The target was the FAD-binding FR-type domain of the anthranilate 1,2-dioxygenase electron transfer component from Acinetobacter baylyi.

Target sequence: ETLKIATVVTGVELVSETTAILHLDASQHVKQLDFLPGQYARLQIPDTDDWRSYSFANRPNASNQLQFLIRLLPNGVMSNYLRERCQVGQTLIMEAPLGSFYLR

Starting nanobody, numbered sequentially like the target: QVQLVESGGGLVQAGGSLRLSCAASGFTFGDFVMYWYRQAPGKEREWVAAIILALDITEYADSVKGRFTISRDNAKNTVYLQMNSLKPEDTAVYYCYVKDGKKYWGQGTQVTVSA

Computed backbone of the complex, before any changes:
Amino acid sequence: ETLKIATVVTGVELVSETTAILHLDASQHVKQLDFLPGQYARLQIPDTDDWRSYSFANRPNASNQLQFLIRLLPNGVMSNYLRERCQVGQTLIMEAPLGSFYLR
Amino acid sequence: QVQLVESGGGLVQAGGSLRLSCAASGFTFGDFVMYWYRQAPGKEREWVAAIILALDITEYADSVKGRFTISRDNAKNTVYLQMNSLKPEDTAVYYCYVKDGKKYWGQGTQVTVSA
């Protein structure tokens, strides 16, 4: 079942020139978000109608912490947000989980 | 309680190899991205490698690509850093790191590479 929830940015870890791990806190959501390997989330870039899809880089956990693998693009809208405007404490609206697999 | 314990550091000559271990406890191994950082004397702590355990993806800092390999042993809840072709500039305290909403650092293990 796909949910639309508010998350809070807790960090962005640059792990190469082209890759970041985005850390979001979903603990204000009452239930632990369930997701499966191969599923993804849609994240809304703040102040836009743009959404981008990203694979979960972690697993469901009791603290409802979410990590996303972000491939950074030179002129990507999410990439520019992460490099230039993203601050800890900001809200990102998320639609998740998405993808119906069960790949096997 | 999350705990990270590094081991495997030591003194080695340039061109040599070491394997570092990070034994993890207090969380389900595989739940979070795990990282290696290092800090040389008088310098800021810098990122070295990451393993995204859930996706089996590894990433490396440019300065160590081709020489260092991050890996894991799920049965031992342990992440490794295999360091080959070591250079004096690799001399640093190496730290294991995980973020589970809170930041957790190991105590570090010293690697010293002599000319």

All structures and binding outcomes described here were predicted by computation, not measured.

Under p.Asp31Ala, the predicted affinity of the binder moved upward. Binder residue 31, in CDR1, formed a backbone-to-backbone hydrogen bond with target Arg59 both before and after the edit. That bond needs no particular side chain, so the contacts did not explain the gain. This variant became the parent, the design on which subsequent edits were made.

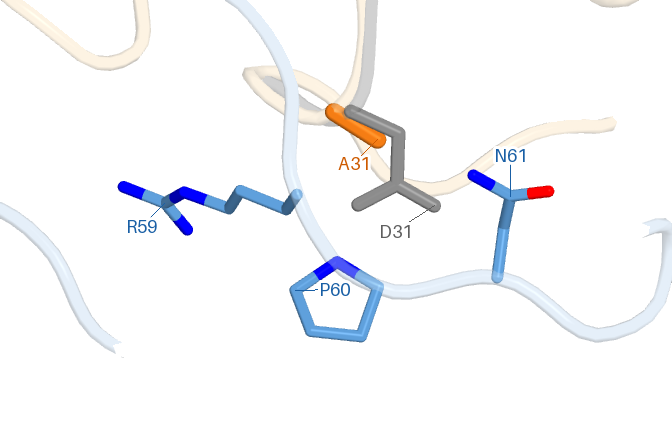
The p.Asp31Ala edit beside target Arg59, Pro60 and Asn61, with the old side chain gray, the new one orange and target residues blue. In every panel, a dashed line is a polar contact in that particular model; some don't hold up in repeat predictions, and the text doesn't count them.

The p.Leu55Gly substitution reduced predicted affinity for the target. In CDR2, binder Leu55 had grazed target Ser55, Phe56, Ala57 and Leu69, whereas glycine made no lasting contact. Even light coverage of this largely nonpolar patch may have been useful, and glycine may also have loosened the loop. The parent was retained.

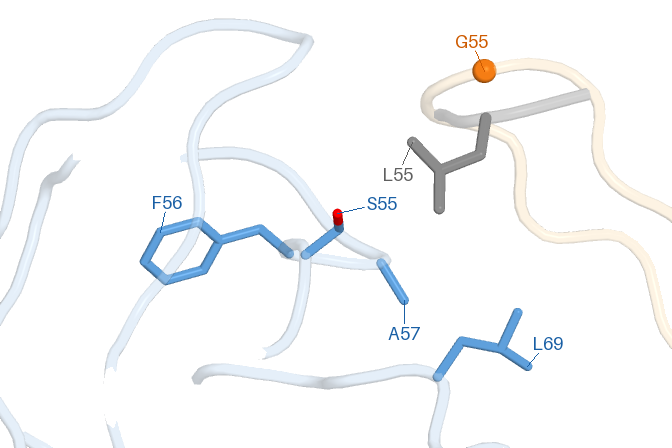
The p.Leu55Gly edit with target Ser55, Phe56, Ala57 and Leu69.

The model suggested that p.Ile52Asp left affinity far lower than before. Binder Ile52, in CDR2, had rested against target Ile21 and Ala57; with aspartate, the complex could not be placed reliably. Burying a carboxylate among hydrocarbon side chains strips away its water without compensation, a likely reason for the loss. The edit was dropped.

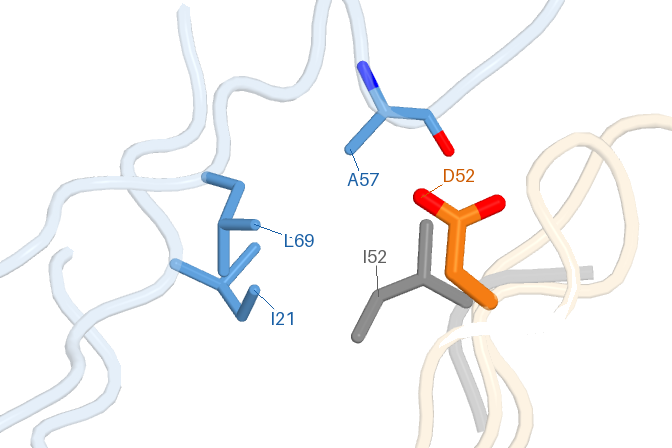
The p.Ile52Asp edit, laid onto the parent's pose, with target Ile21, Ala57 and Leu69.

The next change to the binder was p.Ala54Val, and the predicted outcome for binding was a decline. Valine at this CDR2 position added target Ala57 to the existing contact with Asn58, and binder Leu55 settled against target Leu69. However, binder Ala31 lost its bond to target Arg59, and binder Phe32 left target Asn61 and Gln67. In this parent, a local gain apparently came at the expense of CDR1, and the edit was not kept.

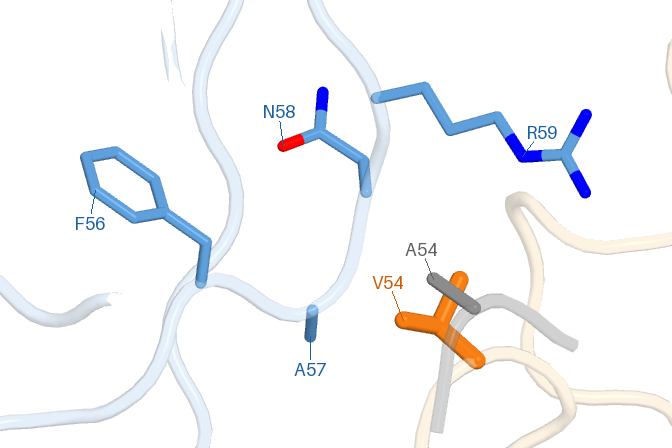
The p.Ala54Val edit with target Phe56, Ala57, Asn58 and Arg59.

With p.Phe32Trp, predicted binding went down sharply. The CDR1 ring of binder Phe32 had lain against target Asn61 and Gln67, but the variant gave no dependable binding geometry. The larger indole may have been hard to accommodate in the interface as it then stood. The parent was unchanged.

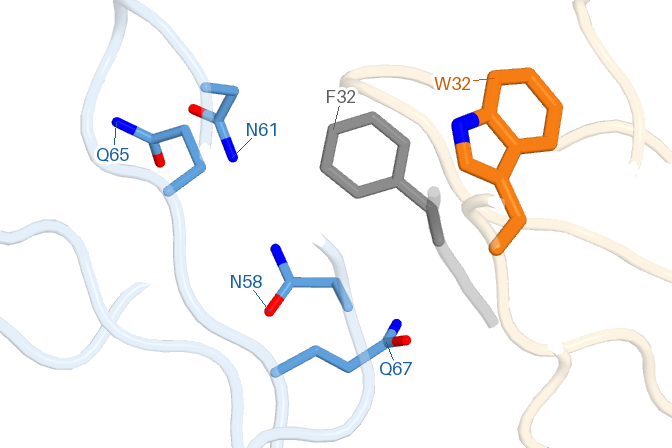
The p.Phe32Trp edit with target Asn58, Asn61, Gln65 and Gln67.

Under p.Glu59Ala, computed affinity moved downward. Binder Glu59, in CDR2, had leaned on target Thr19 and formed a salt bridge with target Arg71. Alanine had neither the reach nor the charge to preserve these interactions, which probably accounted for the decline. Glutamate stayed.

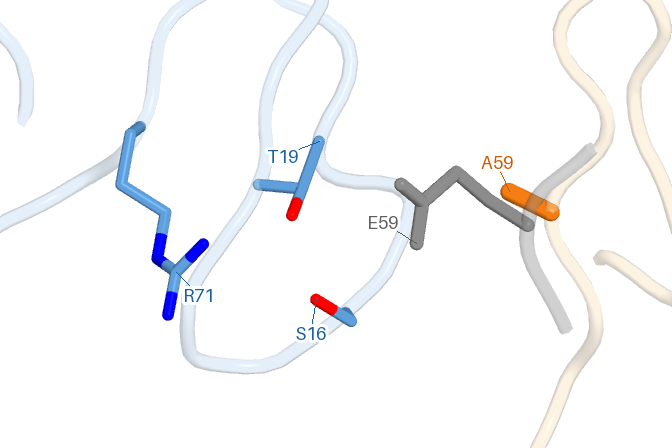
The p.Glu59Ala edit with target Ser16, Thr19 and Arg71.

The p.Ile52Val substitution was roughly neutral with respect to predicted affinity. The shorter binder residue still met target Ala57, although both it and binder Val33 lost touch with target Ile21. A branched, nonpolar side chain seemed to matter more here than its exact length. With no clear gain, the parent kept isoleucine.

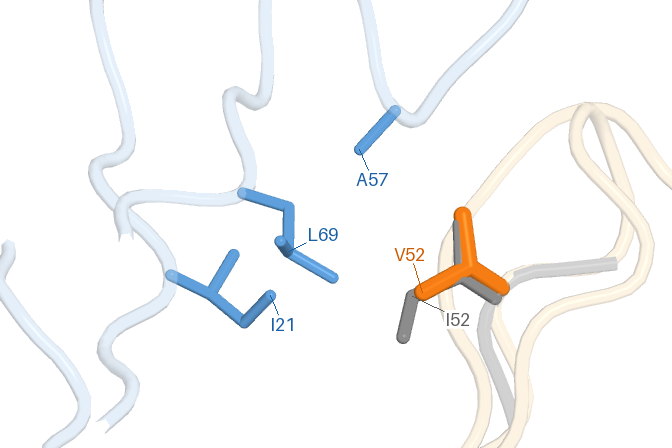
The p.Ile52Val edit with target Ile21, Ala57 and Leu69.

The model suggested that p.Lys99Leu left affinity lower than before. Leucine at this CDR3 position preserved the contact with target His23 and the backbone hydrogen bond to target Gln67, but could not replace lysine's bond to the backbone of target Thr10. Nearby hydrogen bonds rearranged, and binder Val33 withdrew from target Ile21 and Ala57. Lysine's long reach may have helped to seat the binder, and it was retained.

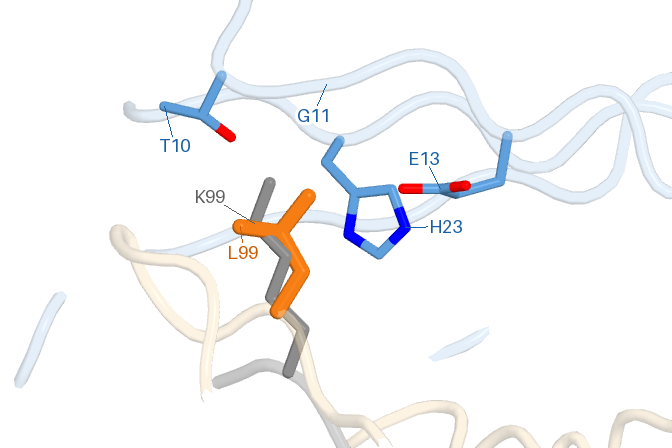
The p.Lys99Leu edit with target Thr10, Gly11, Glu13 and His23.

The binder then received p.Tyr35Thr + p.Asp100Ala, and the predicted outcome was a large improvement. In CDR1, binder Tyr35 had pressed against and hydrogen-bonded to target Glu13; threonine merely brushed target Val15. In CDR3, binder residue 100 gave up faint contacts with target Ser63 and Gln65.

Elsewhere, binder Trp47 gained contact with target Leu14 and Glu17, and binder Ile57 with target Leu69, while binder Ile52 left target Ile21 and binder Lys99 lost its bond to target Thr10. The smaller side chains may have let the binder settle differently, although this variant alone could not apportion the credit. It became the parent.

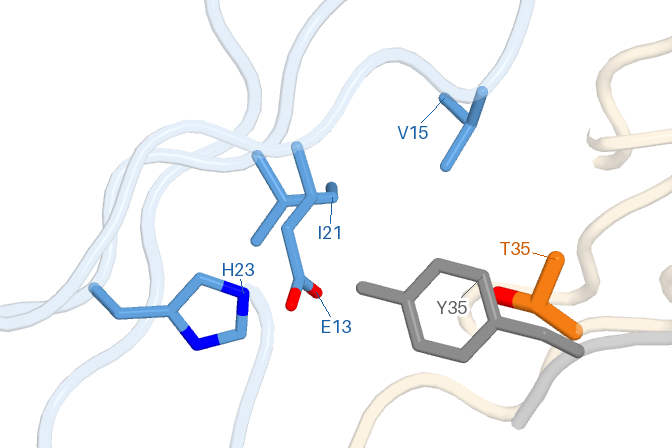
The p.Tyr35Thr edit with target Glu13, Val15, Ile21 and His23.

With p.Gly30Tyr + p.Phe32Val, expected binding went down steeply. Binder Gly30 had only skimmed target Arg59, while binder Phe32 had covered target Asn61 and Gln67. No reliable arrangement emerged for the variant. Either added bulk at position 30 or loss of the ring at 32 could have disturbed CDR1, and neither edit was kept.

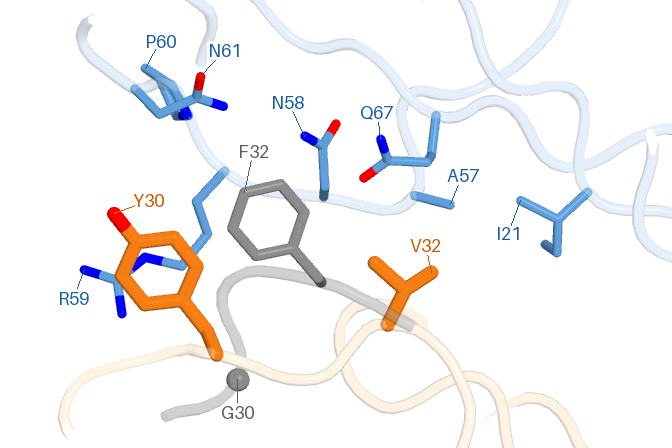
The p.Gly30Tyr + p.Phe32Val edits with target residues including Arg59, Asn61 and Gln67.

Under p.Thr35Tyr, predicted affinity moved far downward. The restored binder tyrosine regained its hydrogen bond to target Glu13 and lay against Val15, and binder Lys99 bonded to target Thr10. Yet the framework residue Trp47 of the binder lost target Leu14, Ser16 and Glu17. Because Ala100 remained, this reversal isolated the value of Thr35, which stayed. Tyrosine's bulk plausibly held Trp47 away from the target, costing more than the hydrogen bonds returned.

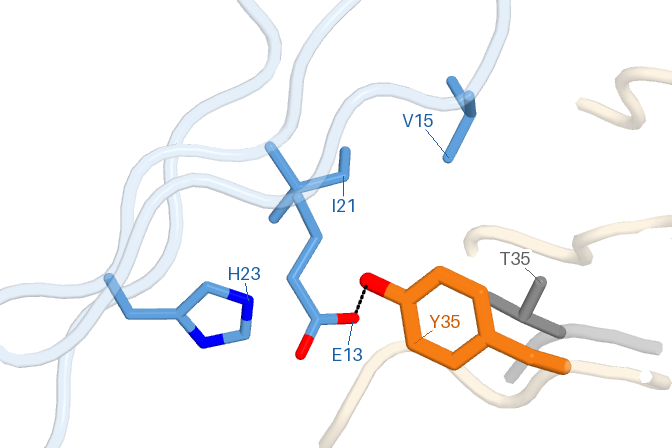
The p.Thr35Tyr edit with target Glu13, Val15, Ile21 and His23.

The p.Ala31Asp substitution greatly reduced computed affinity. In this parent, binder Ala31 nestled against target Arg59 as well as bonding to its backbone; with aspartate, the placement became uncertain. Both comparisons at this position thus favored alanine, perhaps because a close approach suited a methyl group better than a hydrated carboxylate, despite the neighboring arginine. Alanine was retained.

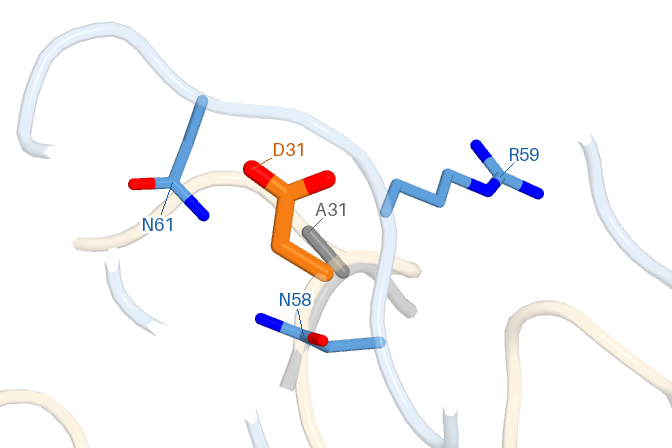
The p.Ala31Asp edit with target Asn58, Arg59 and Asn61.

The model suggested that p.Tyr97Phe left affinity much lower than before. Binder Tyr97, in CDR3, had both rested on target Glu13 and hydrogen-bonded to it. Removing only the hydroxyl left no convincing complex, which implied that this bond was an important anchor. The edit was discarded.

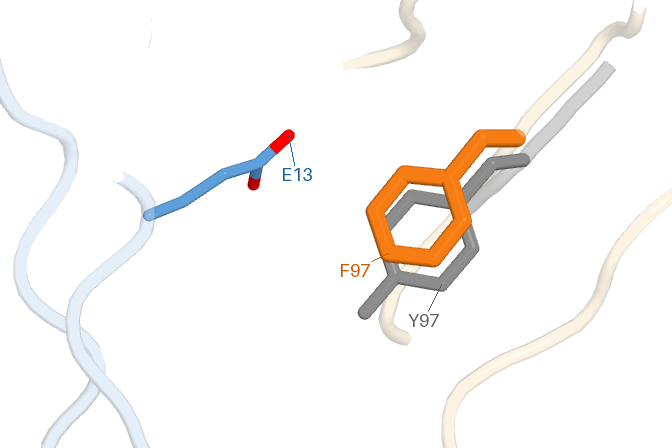
The p.Tyr97Phe edit with target Glu13.

The change p.Leu55Ala + p.Gly101Phe was made next, and the predicted outcome was a large decline. Binder Leu55 had by now settled against target Ser55, Ala57 and Leu69, while binder Gly101, in CDR3, lightly touched target Gln65. The variant could not be positioned with confidence. Lost nonpolar coverage would agree with the earlier glycine result at 55, but crowding at 101 was also possible. The parent stood.

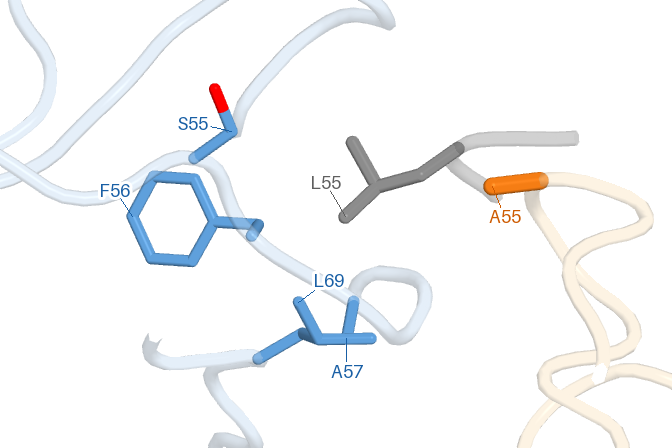
The p.Leu55Ala edit with target Ser55, Phe56, Ala57 and Leu69.

With p.Ile52Thr, predicted binding went down markedly. Threonine kept target Ala57 and added Leu69, and other contacts appeared elsewhere, but binder Val33 lost target Ile21 and binder Trp47 lost target Leu14 and Glu17. Threonine resembles valine in shape, and valine had been tolerated in an earlier parent, so polarity was the likelier problem, as with aspartate. Isoleucine remained.

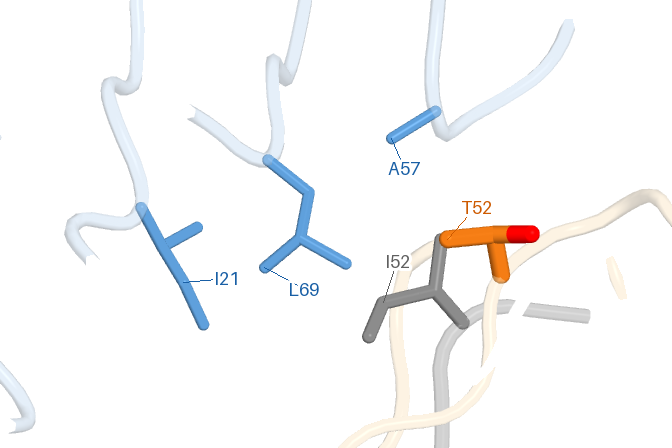
The p.Ile52Thr edit with target Ile21, Ala57 and Leu69.

Under p.Lys99Asn, expected affinity moved far downward. Like leucine, asparagine maintained the interactions with target His23 and Gln67 but fell short of Thr10. More distant contacts also vanished: binder Ile57 with target Leu69, and the hydrogen bonds from binder Glu59 and Asp62 to target Thr19 and Glu17, respectively. Polarity alone apparently could not replace lysine's length or charge, and the edit was dropped.

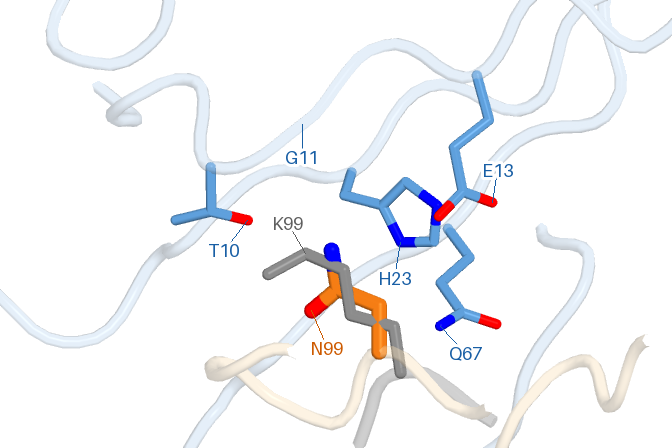
The p.Lys99Asn edit with target Thr10, Glu13, His23 and Gln67.

The p.Phe32Trp + p.Ala54Val substitutions enhanced predicted affinity for the target. Binder Trp32 kept target Asn61 and Gln67 and spread to Asn58 and Gln65, while binder Val54 added target Arg59 to its contacts with Ala57 and Asn58. Broader coverage of this loop seemingly outweighed the contacts lost by binder Leu55 with target Ala57 and binder Ile57 with target Leu69.

Each edit had been unfavorable alone, but in a parent lacking Thr35 and Ala100. The gain could therefore have reflected cooperation between the two, the altered background, or both. This variant became the parent.

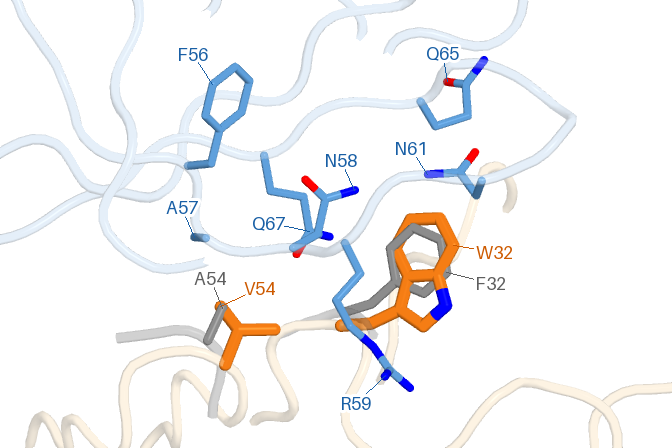
The p.Phe32Trp + p.Ala54Val edits with target Ala57, Asn58, Arg59, Asn61, Gln65 and Gln67.

The model suggested that p.Gly101Tyr + p.Lys103Asn left affinity far lower than before. In CDR3, binder Tyr101 only grazed target Ser63 and Gln65, and Asn103 lost lysine's faint contact with target Glu13. Binder Tyr37 gained a bond to target Glu13 and binder Ile57 returned to target Leu69, but binder Trp47 and Ala50 lost contacts along target Leu14 to Ser16. Weaker coverage of that strand may have been the cost, though neither edit could be singled out. Both were dropped.

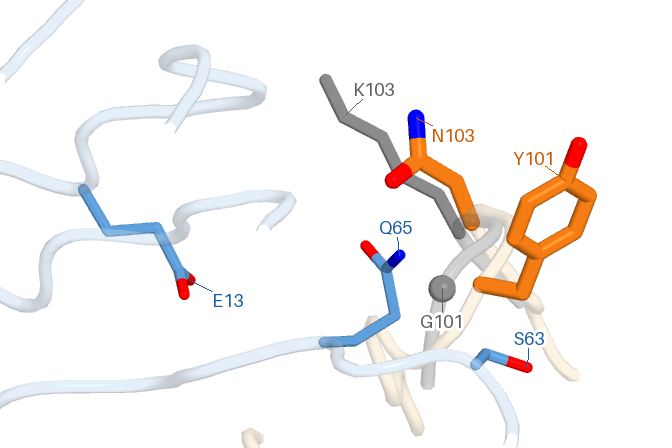
The p.Gly101Tyr + p.Lys103Asn edits with target Glu13, Ser63 and Gln65.

A further change was p.Tyr97Gln, and the predicted outcome was a large decline. Binder Tyr97 had again been anchored on target Glu13, and glutamine yielded no trustworthy placement. Its amide can donate hydrogen bonds, but is shorter and more flexible than tyrosine. Together with the phenylalanine result, this suggested that both ring and hydroxyl were needed. The parent was kept.

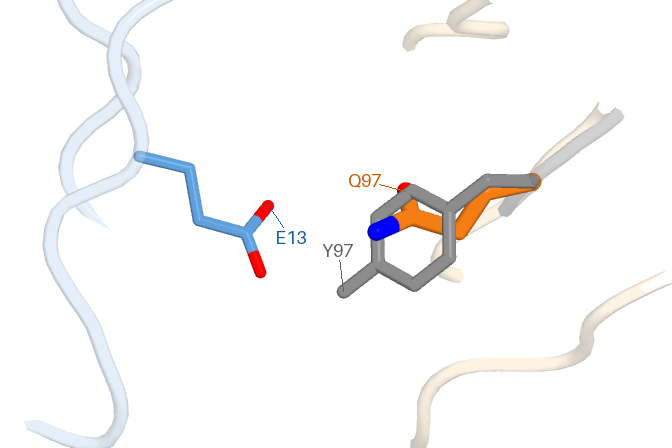
The p.Tyr97Gln edit, laid onto the parent's pose, with target Glu13.

The best design overall carried p.Asp31Ala + p.Phe32Trp + p.Tyr35Thr + p.Ala54Val + p.Asp100Ala. Its interface was modelled with confidence, and its predicted binding was far better than that of the starting nanobody.

Final sequence: QVQLVESGGGLVQAGGSLRLSCAASGFTFGAWVMTWYRQAPGKEREWVAAIILVLDITEYADSVKGRFTISRDNAKNTVYLQMNSLKPEDTAVYYCYVKAGKKYWGQGTQVTVSA

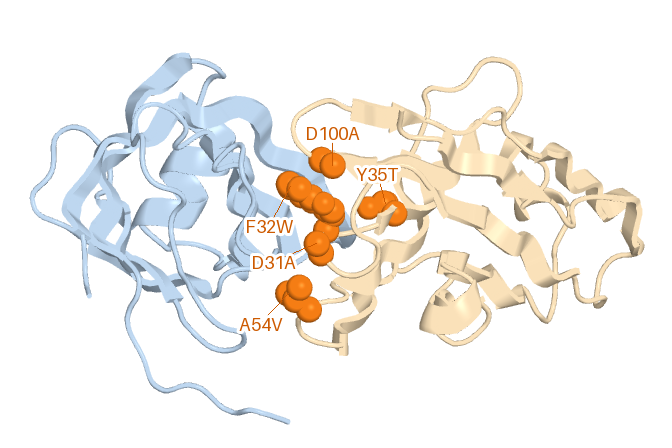
The final complex, with the target pale blue, the binder pale orange and side chains that differ from the start shown as orange spheres.

The predictions favored a binder that lay closely along the target's strands, held by a few well-placed polar groups. These were binder Tyr97 for target Glu13, the acidic binder Glu59 for target Arg71, and the long binder Lys99 for target Thr10 and His23, supported by backbone bonds from binder residues 33 and 99 to target Gln67. A small threonine at binder position 35 appeared to let Trp47 cover target Leu14 through Glu17. The nonpolar patch of target Ile21, Ala57 and Leu69 was best met by aliphatic side chains at binder positions 33, 52 and 55. Around target Asn58 to Asn61, the preferred binder residues were alanine at 31 and, together in the final background, tryptophan at 32 and valine at 54.

The predictions disfavored polar residues at binder position 52, aspartate at 31, tyrosine at 35, and the replacements tried for Leu55, Glu59, Tyr97 and Lys99. Aromatics at binder positions 30 and 101 were also suspect, although they were tested only alongside other edits. Throughout, a new contact was a poor guide to predicted affinity unless the rest of the interface stayed well seated.